Interviewer: What is the target?

Designer: A glyoxalase/bleomycin resistance protein/dioxygenase from Pseudomonadota. The binder is a nanobody.

Interviewer: The target sequence is MAVQLNHTIVWSSDQTMSARFLAEILGRPAPTRFGHFDVVELDNGVSLDFADAKGSIHPQHYAFLISDADFDAVLSRIRERGLEYWADPMRHRPGEINHNNGGRGVYFPDPDGHFLEVITRPYGSSAAEPVASG

The nanobody starts as QVQLQESGGGLVQAGGSLRLSCAASGTTVSNNAMGWYRQAPGKEREFVAAIILEDEISYADSVKGRFTISRDNAKNTVYLQMNSLKPEDTAVYYCAVLTDDPETGARRFYWGQGTQVTVSS

The two are predicted to dock like this:
């Protein structure tokens, strides 16, 4: 038996806007309203359930594994929206992407300051990952 | 396999009533959140009604007081009773469930094929 993340809530100041923002950046279908949530489905069977917060929103980090082919489109949409983005989580390398683990990665904010990341290769999960790249 | 089959659509005059049914297989309606959605030509699919665990029910503002969602656990079926129908209710109506895929465990929406409701003035 394996433990798997099934879903999580993303707190937002405007759940419709925030869910649509993420879906558009990632190239996902429009969010589906269900009950009190706007739901963004991911390809690995996890959903992000966006809900309006009643108080302050504490920023969280969400990382998404995407194909290398999709990375250019995602980065283009980040740039088109005029979003600031960084190669690193400490924001020391603005306007840059990284090439960690032999792939590509980038960090950027959602409308409420959640710190988002897309990567094209998972850390430590590929037997073919070259040692010399690190 | 999770499958949903809508029925009960048709042509009705404004002010009339219809009852939509959604028969489920491969999942149980008593254990899952079930919902109705509709899509008019040229518009995005919109939420209509949902029945959630412990029978918490929600409706879109545009249908409150006119539509009633319910379920019959013995028949594994969800219903949408639509009263006081208006021409703006004309749409394809879809049943949906948000549940775990029985083979993979993935959380996703399963949709029926839709049933047409046409309200004439």

Numbering sequentially along each chain, where is the site?

Designer: Mostly on the target's strands, including T32, R33, F34, V39, E41, S47 and D49, with N6 and G45 in loops and R20 in a helix. All structures and outcomes here are computed, not measured. Each step mutates the parent, the best design so far.

Interviewer: What does M34->A + D100->T do?

Designer: Binder M34 grazes target F34, and D100 in CDR3 hydrogen-bonds to target N6. Predicted affinity is higher, so both mutations carry forward. A34 and T100 keep those same contacts, which leaves the gain unexplained.

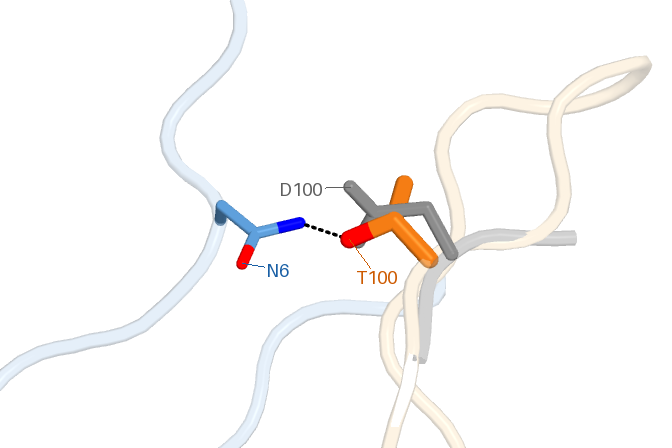
D100->T beside target N6, with the old side chain gray, the new one orange and the target blue. These views use one predicted model apiece and draw its polar contacts as dashes; the description keeps to bonds found in a majority of the models.

Interviewer: And R107->H + F109->L?

Designer: Both sit in CDR3. R107 lies against target N6 and H7, hydrogen-bonds to G45 and S47, and forms a salt bridge with D49. F109 rests on target T32, F34, V39 and E41. The modelled interaction gets much weaker, and no reliable pose emerges. Shortening two well-connected side chains probably removes too much support.

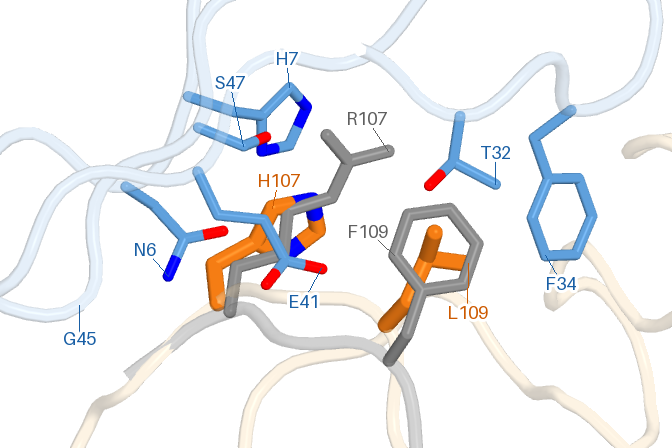
R107->H + F109->L near target N6, H7, F34 and E41.

Interviewer: What about N31->I?

Designer: This CDR1 asparagine has no lasting target contact. The variant is predicted to bind more tightly and becomes the parent. I31 makes no steady contact either, but binder I52 moves from target G35 to F34, and binder E56 loses its hydrogen bond to target H36. The benefit may be indirect, through loop shape.

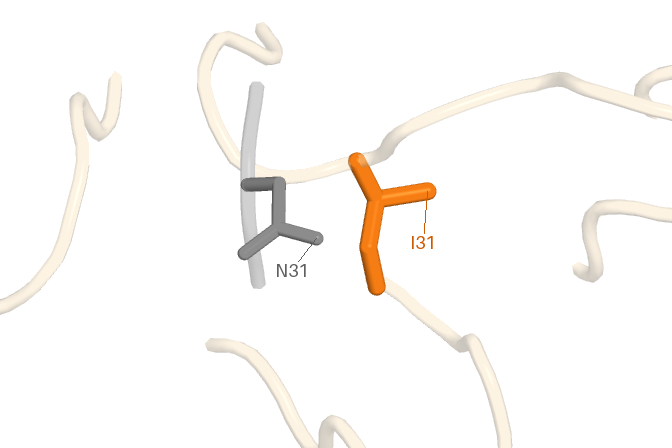
N31->I, with the old binder laid onto the new pose and no target residue near enough to draw.

Interviewer: How does A106->Q + F109->Y fare?

Designer: Binder A106 sits against target G45, and F109 against the patch around V39. Predicted affinity is far lower, with the binder's placement uncertain. Glutamine's bulk or tyrosine's hydroxyl may fit poorly, but the two can't be separated.

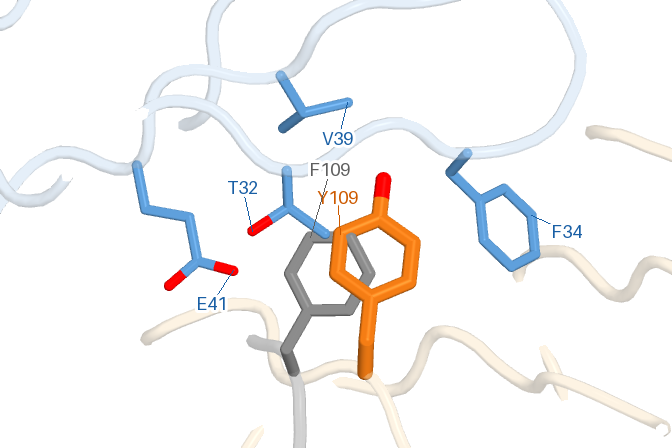
F109->Y among target T32, F34, V39 and E41.

Interviewer: Take G35->P + F109->I.

Designer: Binder G35 just brushes target F34, which the F109 ring also contacts. This pair is predicted to bind much more weakly. The pose shifts: P35 meets F34, I109 keeps F34 and E41 but loses target T32 and V39, and T100 lets go of target N6. Isoleucine may cover too little surface, and proline may distort the backbone.

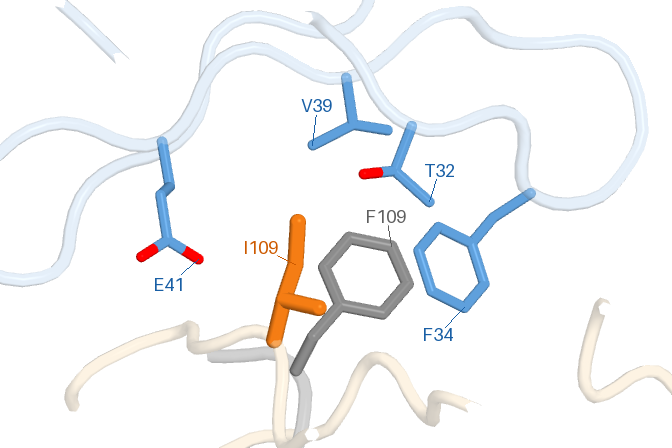
F109->I beside target T32, F34, V39 and E41.

Interviewer: What happens with T100->Q + R108->H?

Designer: In CDR3, T100 hydrogen-bonds to target N6, and R108 to the backbone of target D43. The modelled interaction weakens sharply. Q100 only skims N6, H108 bonds to target E41 instead, and binder G105 loses its backbone bond to N6. The loop's polar network seems sensitive to side-chain reach.

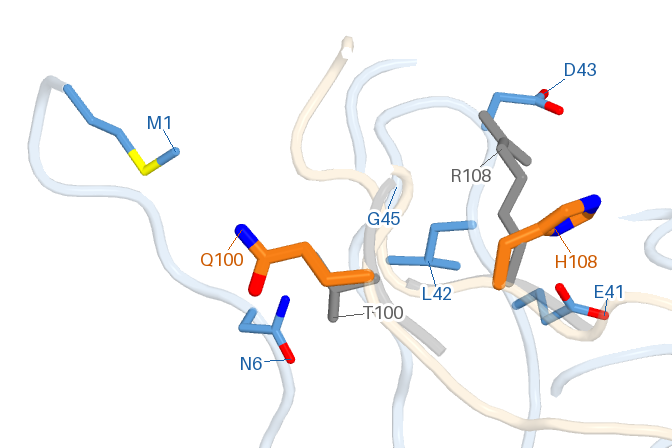
T100->Q + R108->H near target N6, E41 and D43.

Interviewer: And G35->F + I52->F?

Designer: Binder G35 lightly touches target F34, while I52 in CDR2 leans on it. Predicted affinity falls a long way, and no trustworthy pose is found. Two added rings may overcrowd the space around F34.

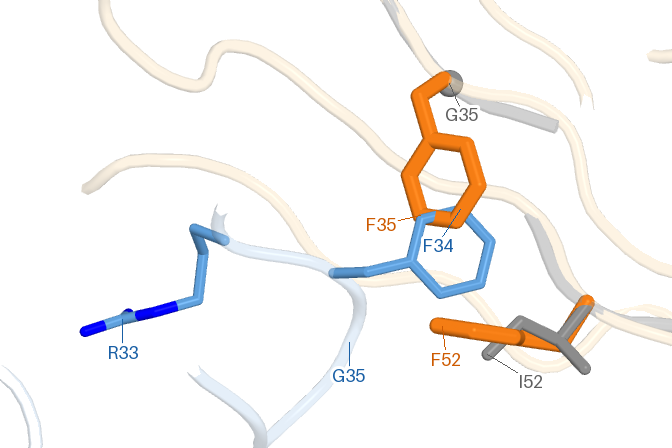
G35->F + I52->F laid onto the parent's pose, near target R33, F34 and G35.

Interviewer: What about F109->G alone?

Designer: Besides its ring contacts, binder F109 makes a backbone hydrogen bond to target E41. The variant is predicted to bind far more weakly and has no dependable pose. Glycine could still offer that bond, but it leaves the patch bare and loosens the backbone, so the ring appears to be an anchor.

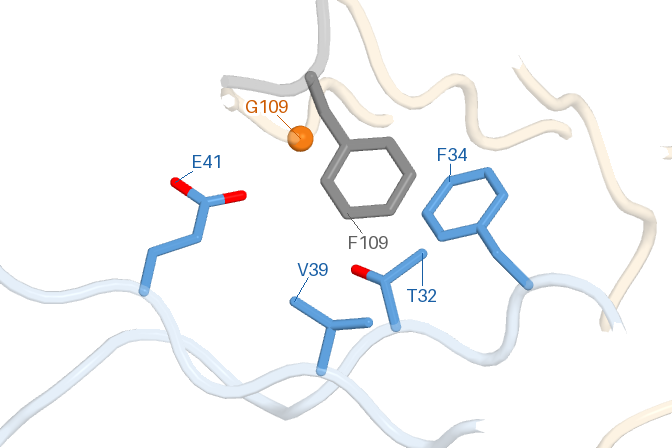
F109->G facing target T32, F34, V39 and E41.

Interviewer: And G35->L alone?

Designer: This is the binder glycine at the edge of target F34. The modelled interaction becomes much weaker, without a settled pose. Together with the proline and phenylalanine variants, that suggests there is little room for a side chain here.

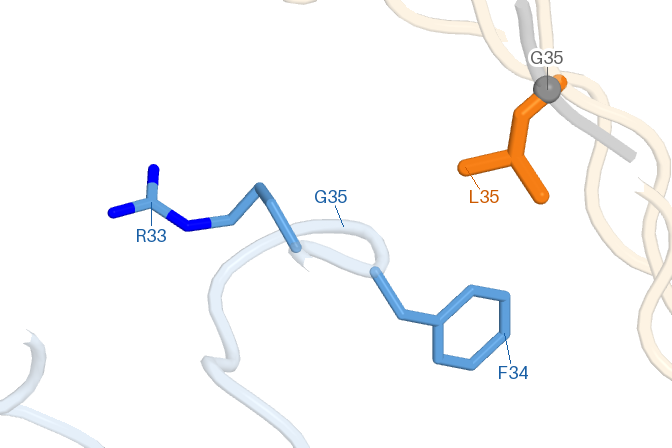
G35->L near target R33, F34 and G35.

Interviewer: Where does N32->E + A33->G lead?

Designer: In CDR1, N32 has no steady contact and A33 presses on target F34. Predicted affinity is much higher, making this the new parent. E32 now lies against F34, G33 only grazes it, and binder G105 loses its bond to target N6. Removing the methyl may let glutamate's carbon chain reach the ring, though neither mutation is tested alone.

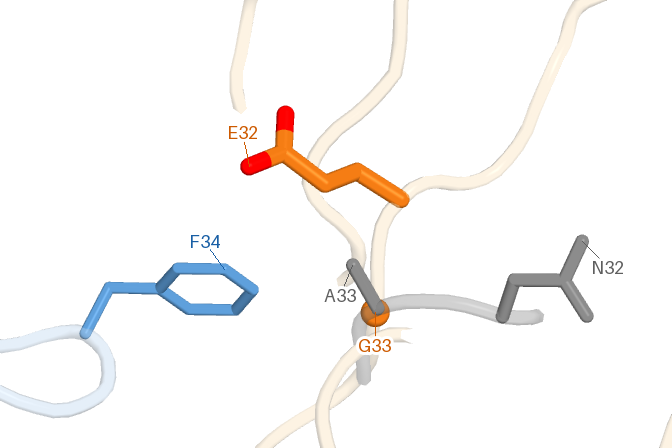
N32->E + A33->G around target F34.

Interviewer: How about I52->L + D55->G?

Designer: In CDR2, I52 contacts target F34, while D55 has no persistent partner. Predicted affinity is essentially unchanged, so the parent stays. L52 keeps the contact, as suits a similar hydrophobic residue. Binder E56 regains its bond to target H36 while E32 leaves F34, perhaps an even trade.

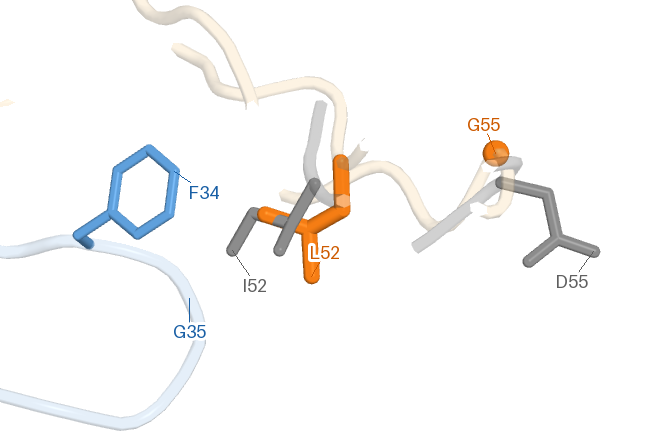
I52->L + D55->G near target F34 and G35.

Interviewer: What comes of L98->F + F109->A?

Designer: Both CDR3 residues rest on target F34, with F109 extending to T32, V39 and E41. The design is predicted to bind much more weakly, and its pose is unresolved. A ring at 98 apparently can't replace the one at 109.

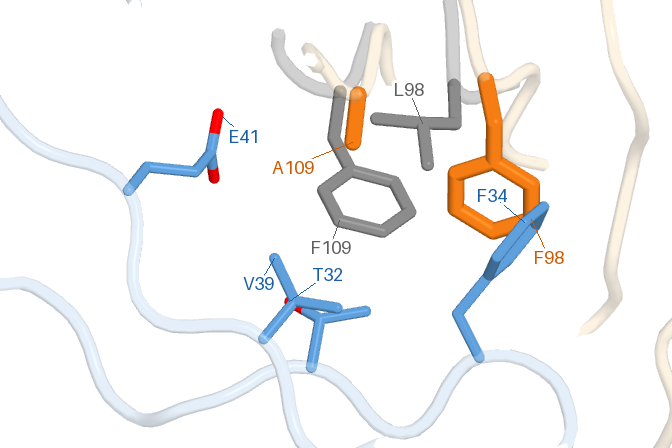
L98->F + F109->A laid onto the parent's pose, near target T32, F34, V39 and E41.

Interviewer: And E32->N + T99->A?

Designer: Binder E32 lies on target F34, and T99 has no regular contact. The modelled interaction gets weaker. Neither new residue holds the target steadily, although binder G105 recovers its bond to target N6. This fits a useful role for E32, but T99->A could contribute.

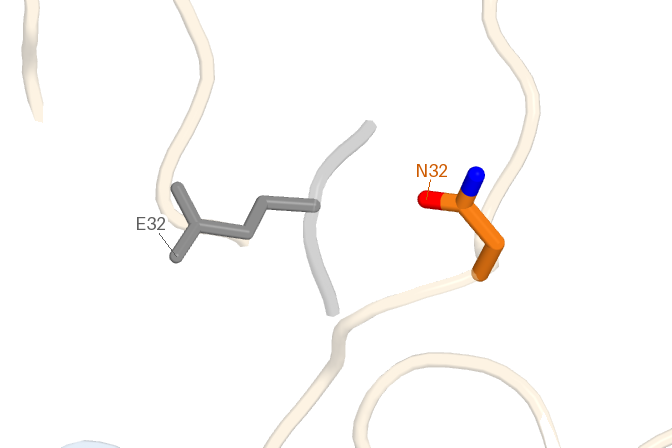
E32->N, with the old binder laid onto the new pose and no target residue within drawing range.

Interviewer: What does T100->I + G105->T give?

Designer: Binder T100 hydrogen-bonds to target N6, and G105 skims target Q4, N6 and G45. Predicted affinity is far lower. T105 bonds to Q4 and N6, but I100, lacking a hydroxyl, hardly meets N6, and binder T104 loses its backbone bond to Q4. The new bonds seemingly don't compensate for those lost.

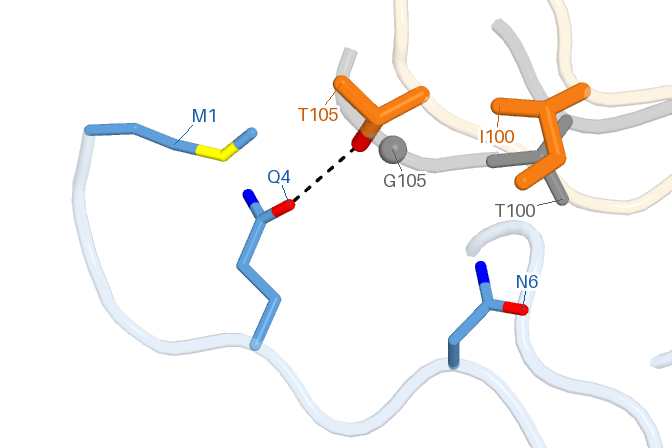
T100->I + G105->T beside target M1, Q4 and N6.

Interviewer: Consider G33->L + A106->S.

Designer: In this parent, G33 brushes target F34 and A106 brushes target G45. The variant is predicted to bind far more weakly. S106 stays peripheral, while L33 and binder A50 settle on F34 and E32 comes off it. Binder T104 and R108 also lose bonds to target Q4 and L42, respectively. Leucine's bulk may disturb the fit.

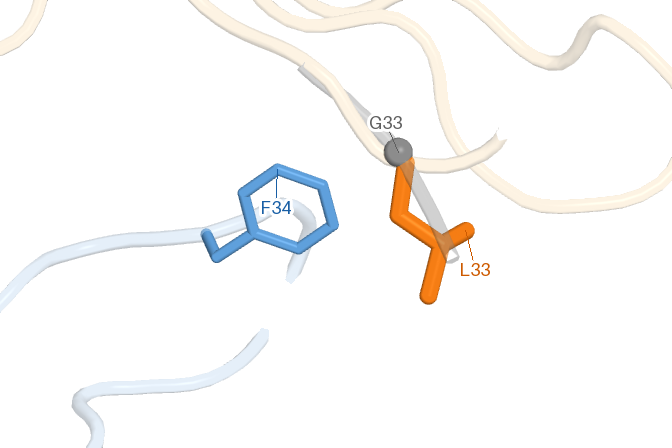
G33->L next to target F34.

Interviewer: What about L98->F + R107->H?

Designer: Binder L98 contacts target F34, and R107 spans target N6, H7, G45, S47 and D49. The modelled interaction is much weaker. F98 still meets F34, and H107 keeps everything except the D49 salt bridge, while the E32, T104 and R108 contacts lost in the previous step vanish here too. Short, mostly neutral histidine probably suits D49 poorly, though F98 may share responsibility.

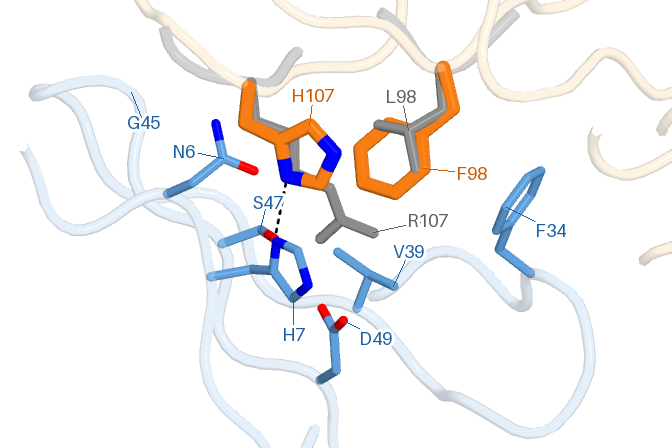
L98->F + R107->H near target N6, F34, S47 and D49.

Interviewer: And R107->Y + F109->K?

Designer: Binder R107 pairs with target D49, and F109 covers the patch around target V39. Predicted affinity drops steeply, with no convincing pose. Tyrosine can't form a salt bridge, and lysine likely makes a poor substitute for a flat hydrophobic ring.

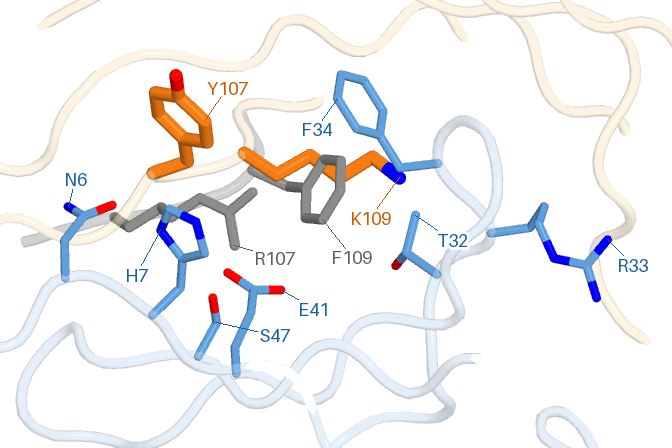
R107->Y + F109->K laid onto the parent's pose, near target N6, H7, F34 and E41.

Interviewer: How does E32->H + F109->W do?

Designer: Binder E32 and F109 both touch target F34. The pair is predicted to bind much more weakly, and its position on the target is unclear. Tryptophan may be too large, although histidine's effect can't be separated out.

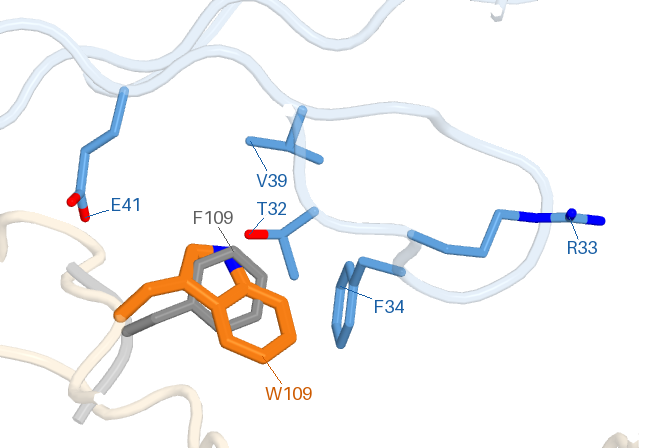
F109->W among target T32, R33, F34, V39 and E41.

Interviewer: Which design is best overall?

Designer: The one carrying N31->I + N32->E + A33->G + M34->A + D100->T. It has a confidently modelled interface and is predicted to bind far more tightly than the start.

Its sequence is QVQLQESGGGLVQAGGSLRLSCAASGTTVSIEGAGWYRQAPGKEREFVAAIILEDEISYADSVKGRFTISRDNAKNTVYLQMNSLKPEDTAVYYCAVLTTDPETGARRFYWGQGTQVTVSS

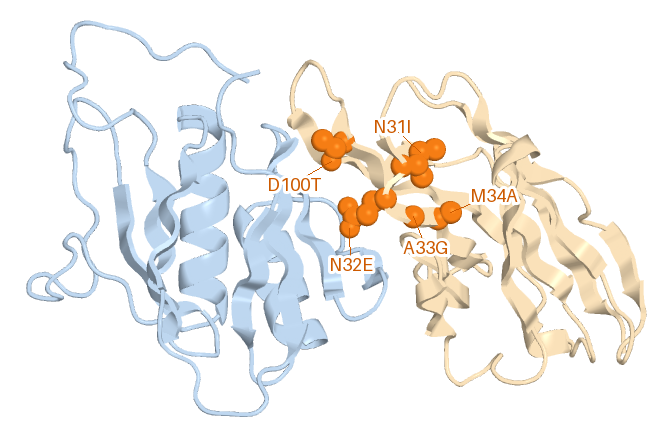
The whole final complex, with the target pale blue, the binder pale orange and side chains differing from the start as orange spheres.

Interviewer: So what does this target want from a binder?

Designer: The predictions favor two CDR3 anchors: phenylalanine at 109 over target T32, F34, V39 and E41, and arginine at 107 reaching target S47 and D49. Around target F34, they favor binder E32, aliphatic residues at 52 and 98, and glycines at 33 and 35. Isoleucine at 31 appears to help indirectly.

Binder T100, T104 and R108 supply hydrogen bonds to target N6, Q4 and the L42–D43 backbone, respectively. In the framework, whose contacts go untested, Y37, F47 and W111 cover target T32 and R33, and E44 pairs with target R20.

The predictions argue against replacing F109 or adding bulk at binder position 35, each costly even alone. Losing arginine at 107, crowding target F34 and giving up T100's hydrogen bond also look unfavorable, though that evidence comes from paired mutations.